Mutating a minibinder against a Streptomyces SH3 domain-containing protein

The target is an SH3 domain-containing protein from Streptomyces, and the sequence used here may be just one domain of it.

Target sequence: MPYGTVTAPSGVYERQYPSTDSHILGGLAYRAQVGLKCKVRAQNIDGNPVWYLLRDRQAWVAARYVANTGSVPYCNQV

The starting design is a minibinder of 74 residues: MKFFFFGKEISEEDAEKILEKILKKLSKAKSDSELMILAFENGMEVETENNKDFKEIRKLLRKKVKEYRKKLKR

Computed backbone of the complex, before any changes:
Amino acid sequence: MPYGTVTAPSGVYERQYPSTDSHILGGLAYRAQVGLKCKVRAQNIDGNPVWYLLRDRQAWVAARYVANTGSVPYCNQV
Amino acid sequence: MKFFFFGKEISEEDAEKILEKILKKLSKAKSDSELMILAFENGMEVETENNKDFKEIRKLLRKKVKEYRKKLKR
């Protein structure tokens, strides 16, 4: 199962849906590791339009700031 | 804004057909925020350059749900 590691030194926000238009639900610290459930293309963040839905909670993080360990399926596949 | 399916760009017409398949789920939303949450949880993909396009996405989703609800009353 794929997981991600936060690569941004300031961390990354957890969002209600994959856009800065949505509420911030929390944050993940630099180098934090989280399970990744699936991905979608949504708001482009610094050149990357991919967002990950977290496996353990209903929250989205921008893939621009997260390195993954393997293939993450698209959410419309699940 | 651009629409995607399975990570590949699709036409607006095809995106609407895909969206129609989840309208029953979307029609249960009780707020604009919940509508957006349900849409993305069910795999909607709309690539935008910034967050301003999300006003238009919300308008589109509201319109489709309203049309769906009208069909149910007939």

The site on the target includes a strand carrying V40 and R41, the following loop at A42 to N44, a loop from Q16 to D21, Q58 and W60, and the region around Y74 and N76. The binder lays its second strand along target R41 to N44, with its second and third helices near target Y17. All binding effects and structures described here are computed predictions, and none has been measured. Each mutant is made from, and compared with, the best design so far, called the incumbent.

Does G7->F + M36->L rate as positive, negative or null for affinity?

Prediction: Strongly negative, most likely, so the starting design stays. Binder G7, in a loop, only grazes target R41 and Y74, whereas F7 rests against target Y74 and Q77. Its neighbours F5 and F6 lose their contacts with target N76 and Q77, suggesting that the added ring displaces them. Binder L36 meets target Y17 as methionine does.

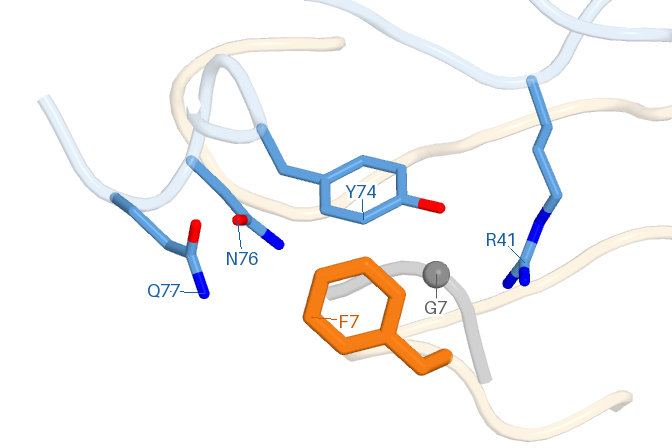
G7->F beside target R41, Y74, N76 and Q77, with the old side chain gray, the new one orange and target residues blue. Each close-up shows one of several predicted models, with close polar atoms joined by dashes; a bond that most other predictions lack is treated as absent in the text.

How would binding shift if the binder took on S33->A + E45->S?

Prediction: It would likely weaken, and neither mutation is kept. Binder E45 lies against target V40 and Y74 and hydrogen bonds to target N76 and the R41 backbone. The shorter serine retains only the bond to the backbone, so lost reach may be the cost. Binder position 33 just brushes target Q16 and Y17 either way.

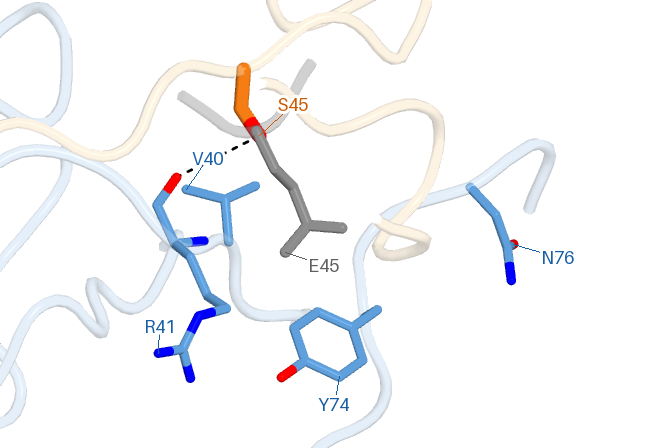
E45->S with target V40, R41, Y74 and N76.

Does G7->S + R58->L give the target a stronger partner than the incumbent?

Prediction: Yes, a stronger partner is expected, and this mutant becomes the incumbent. In the third helix, binder R58 gives up a salt bridge with target D21, and L58 settles against target Y17. Covering an aromatic ring with leucine may be worth more than the charge pair. Binder S7 makes only glancing contact, but the two mutations arrive together and neither can claim the gain alone.

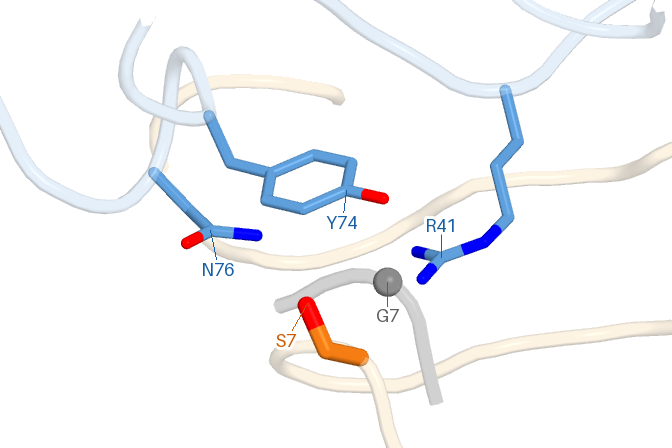
G7->S with target R41, Y74 and N76.

Would F6->Y + F40->Y hurt the binder's grip on the target?

Prediction: No, it should improve it, and both mutations pass into the new incumbent. Binder Y6 still lies against target N76, and binder Y40, in the second helix, against target P18, V40 and W60. Tyrosine preserves each ring and adds a hydroxyl that may suit partly exposed positions, though the unchanged contacts do not explain the gain.

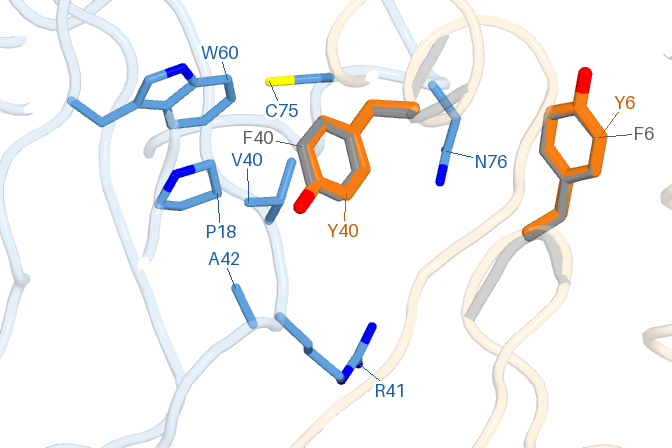
F6->Y + F40->Y with target P18, V40, R41, A42, W60, C75 and N76.

Is S33->A + K59->N positive, negative or null for affinity?

Prediction: Null, most likely, so the incumbent stays. In this incumbent, binder S33 hydrogen bonds to target Q58 and the Q16 backbone. Alanine trades those bonds for packing against Q16, apparently at little cost. Binder position 59 has no lasting contact with the target as either residue.

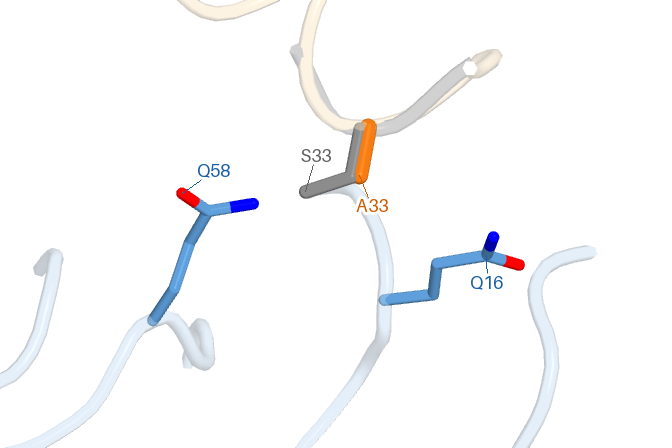
S33->A with target Q16 and Q58.

How would binding shift with T48->V + E67->K?

Prediction: It would probably not shift, and the pair is not adopted. Binder T48, in the second strand, forms backbone-to-backbone hydrogen bonds with target A42 and N44. Valine, similarly branched and well suited to strands, preserves them and adds contact with target Q43. Binder position 67 does not engage the target with either charge.

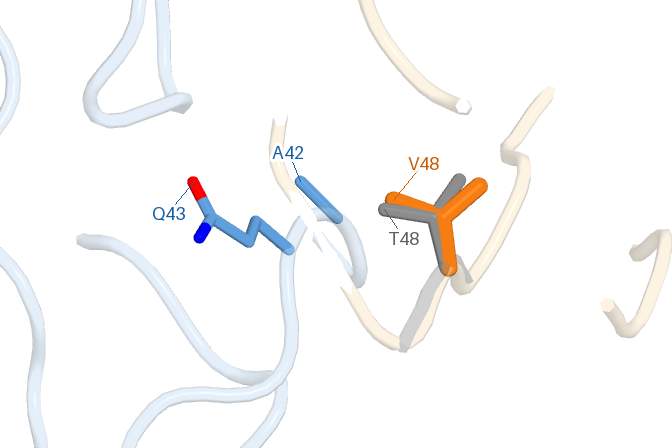
T48->V with target A42 and Q43.

Does the target gain a stronger partner from V46->A + T48->V?

Prediction: No, probably an equivalent one, leaving the incumbent in place. Binder V46 only skims target R41 and A42, as does alanine, so trimming it appears to remove little from the interface. Binder V48 again keeps the backbone bonds. Binder M36 loses contact with target Y17, with no evident net penalty.

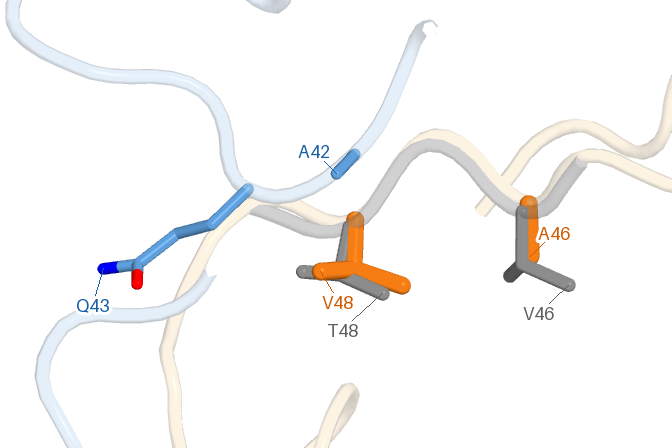
V46->A + T48->V with target A42 and Q43.

Would G43->H + N50->T hurt the binder's grip?

Prediction: Yes, it should weaken binding greatly, and the mutant is dropped. Binder G43, in the loop before the second strand, lightly touches target N76. Histidine presses against that residue, while binder Y6 loses it and binder M36 loses target Y17. The loop may need glycine's small size or backbone freedom. Binder position 50 stays at the fringe of target Q43, but its mutation could also contribute.

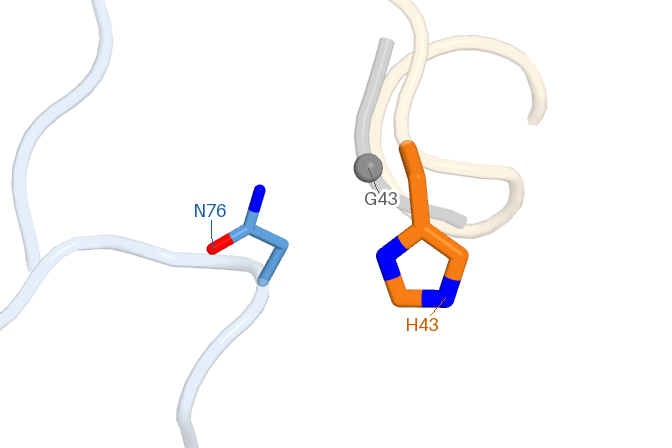
G43->H with target N76.

Does E41->Q + N51->P rate as positive, negative or null for affinity?

Prediction: Negative, most likely, so the incumbent holds. Binder N51, at the start of the third helix, hydrogen bonds to target T20 and rests on D21. Proline touches target D21 and Q43 but has no polar side chain to make that bond, a plausible source of the loss. Binder position 41 hardly meets target C75 and N76 before or after.

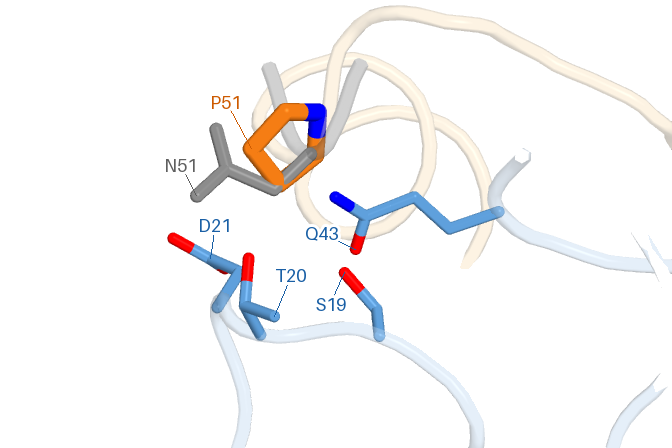
N51->P with target S19, T20, D21 and Q43.

How would binding respond if the binder took on V46->M + E49->H?

Prediction: It would likely weaken, and both are set aside. Binder position 46 remains in faint contact with target R41 and A42, as does loop position 49 with target N44. Binder M36 loses target Y17, but that also happens in the neutral V46->A + T48->V mutant, so the contacts leave this result unexplained.

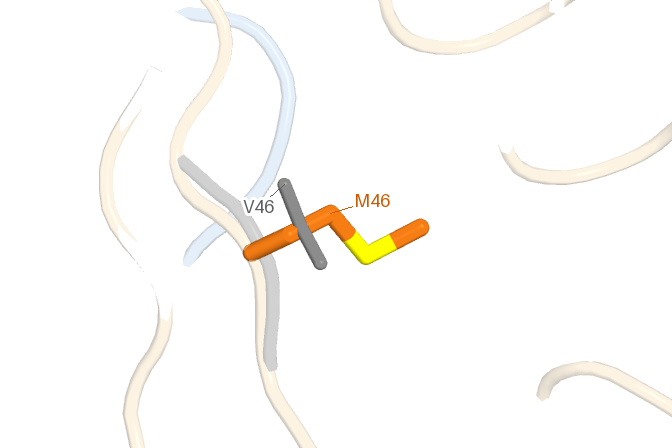
V46->M, with no target residue near enough to be drawn.

Does V46->N + E49->W give the target a stronger partner than the incumbent?

Prediction: No, a much weaker one is expected, and it is discarded. Binder N46 still skims target R41 and A42, while W49 loses the slight contact with target N44. Elsewhere, binder D32 and E45 stop packing against target Y17 and R41 respectively, although new polar contacts form with target S19 and D21. Asparagine favors strands less than valine does and may unsettle this one, but the bulky tryptophan could also be responsible.

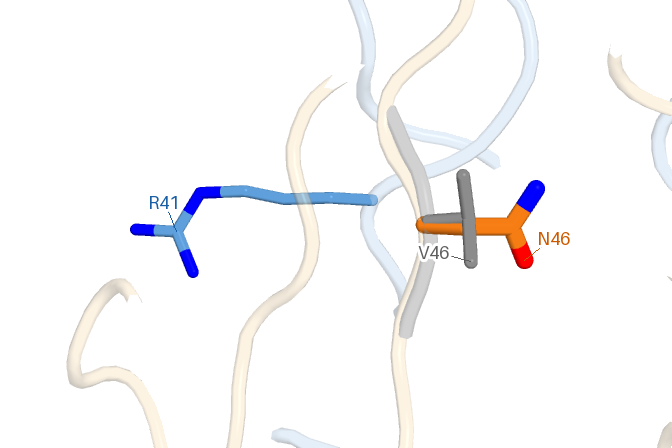
V46->N with target R41.

Would S33->A + T48->V loosen the binder's hold on the target?

Prediction: No, binding should hold steady, and the incumbent is unchanged. Binder A33 again gives up hydrogen bonds to target Q16 and Q58, and binder V48 keeps its backbone pairing. The repeated tolerance of alanine points to E45->S as the likelier problem in S33->A + E45->S, although that mutant comes from the starting design.

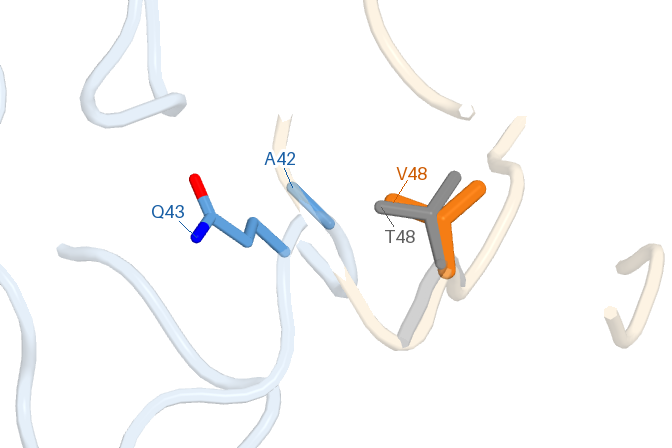
T48->V beside target A42 and Q43.

Is Y6->R + N51->I positive, negative or null for affinity?

Prediction: Strongly negative, most likely, so neither is kept. Binder Y6 sits against target N76, which arginine scarcely touches. Binder I51 contacts target T20 and D21, but its hydrocarbon side chain cannot replace asparagine's hydrogen bond to T20. Disturbing two separate parts of the interface may account for the size of the drop.

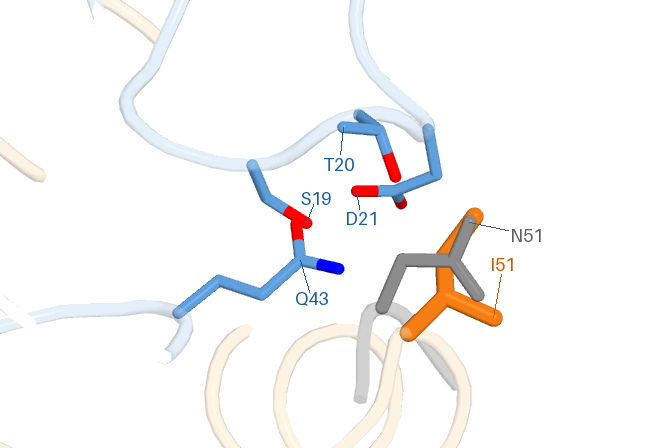
N51->I with target S19, T20, D21 and Q43.

How would binding shift with G43->H + N50->L?

Prediction: It would likely weaken sharply, and the incumbent stands. Binder H43 again leans on target N76, while binder L50 has no stable target contact. Binder S33 loses its bond to target Q58, and binder D32 and E45 their packing with target Y17 and R41. Suspicion falls on the histidine, but both mutants carrying it also replace binder N50, so the effects cannot be separated.

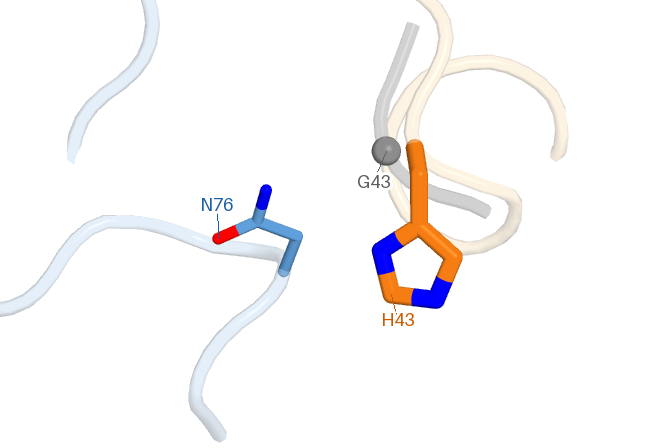
G43->H beside target N76.

Does N51->A + L58->F make a stronger partner for the target?

Prediction: No, probably a weaker one, so it is passed over. Binder A51 keeps contact with target D21 but lacks the bond to T20, and binder F58 meets target Y17 as leucine does. Proline, isoleucine and alanine at binder position 51 all lose the same bond in mutants that fare worse. This suggests that it matters, though each comes with a second mutation.

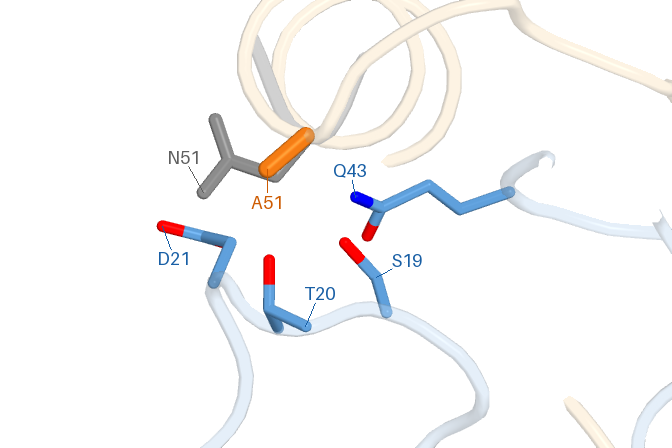
N51->A with target S19, T20, D21 and Q43.

Would E45->Y + N50->S hurt the binder's grip?

Prediction: Yes, it should weaken binding, and the incumbent remains. Binder E45 forms a salt bridge with target R41 and hydrogen bonds to its backbone. Tyrosine loses both, instead spreading over target V40, R41, Y74 and N76 and hydrogen bonding to N76, while binder E47 takes up a salt bridge with R41. The broader contact seems not to replace glutamate's, although binder S50, still only brushing target Q43, may share the blame.

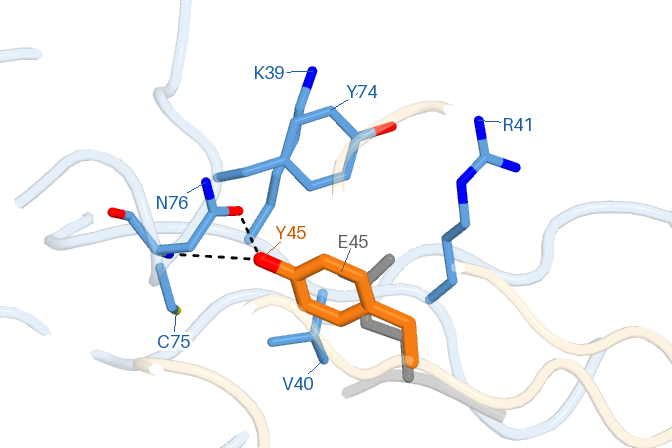
E45->Y with target K39, V40, R41, Y74, C75 and N76.

Does M36->L + T48->V rate as positive, negative or null for affinity?

Prediction: Null, most likely, and nothing is carried forward. Binder L36 supplies nonpolar contact with target Y17 much as methionine does, and binder V48 preserves the backbone bonds to target A42 and N44. This makes G7->F the likelier cause of the loss with G7->F + M36->L, allowing for the different incumbent.

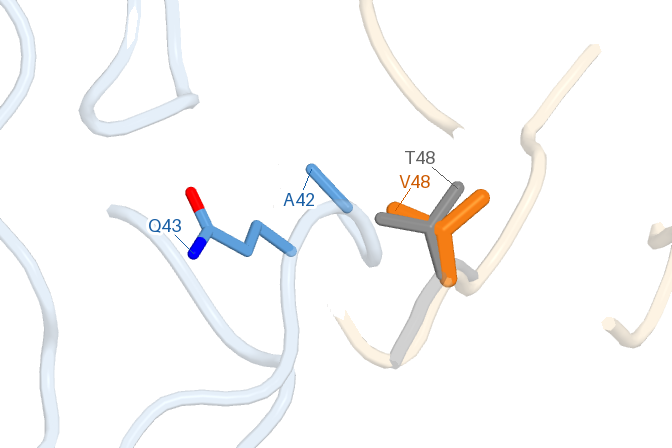
T48->V next to target A42 and Q43.

How would binding shift if the binder took on S7->R + F54->S?

Prediction: It would likely weaken, so the incumbent is retained. Binder F54, in the third helix, nestles among target Y17, P18, S19 and A42, whereas serine merely grazes target S19 and Q43. Binder R7 gains packing with target Y74 and Q77 and hydrogen bonds with R41 and N76. The lost ring probably outweighs these additions, though a large residue at position 7 may itself be unwelcome.

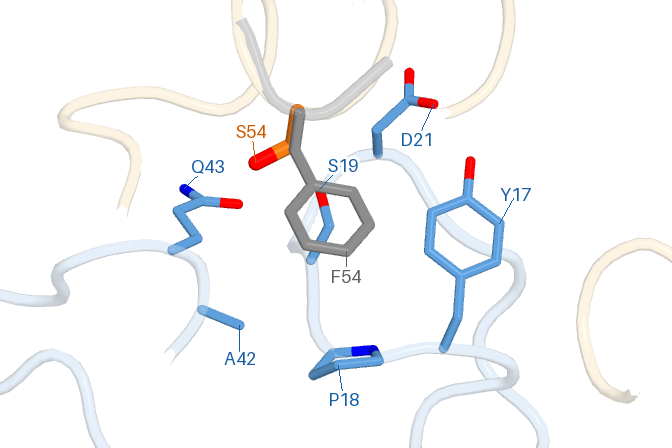
F54->S with target Y17, P18, S19, D21, A42 and Q43.

The best design overall carries F6->Y + G7->S + F40->Y + R58->L. It is predicted to bind better than the starting design, and its interface is modelled with confidence.

Final sequence: MKFFFYSKEISEEDAEKILEKILKKLSKAKSDSELMILAYENGMEVETENNKDFKEILKLLRKKVKEYRKKLKR

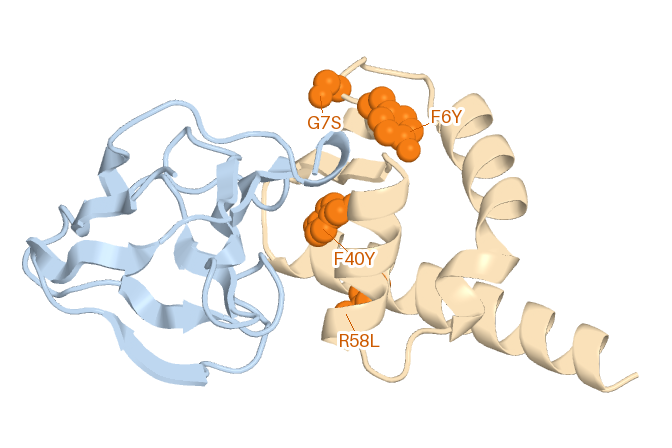
The whole final complex, with the target pale blue, the binder pale orange and the side chains that differ from the start as orange spheres.

The predictions favor a binder whose strand pairs with the backbone of target A42 and N44 through position 48, where threonine or valine serves, and offers glutamate at 45 to target R41. They favor aromatic rings at binder 40 and 54, with tyrosine over target P18, V40 and W60 and phenylalanine against target Y17 and P18. Nonpolar side chains add cover on target Y17: leucine at binder 58, and methionine or leucine at 36. At the edges, the preferred binder has tyrosine at 6 against target N76, a small serine at 7, and asparagine at 51 to hydrogen bond with target T20.

Because the mutations come in pairs, the cautions are inferences. On the binder, the predictions argue against bulk at position 7, replacing the loop residues G43 and N50, pairing methionine or asparagine at 46 with a ring at 49, and giving up E45, N51 or F54, even when new contacts appear in exchange.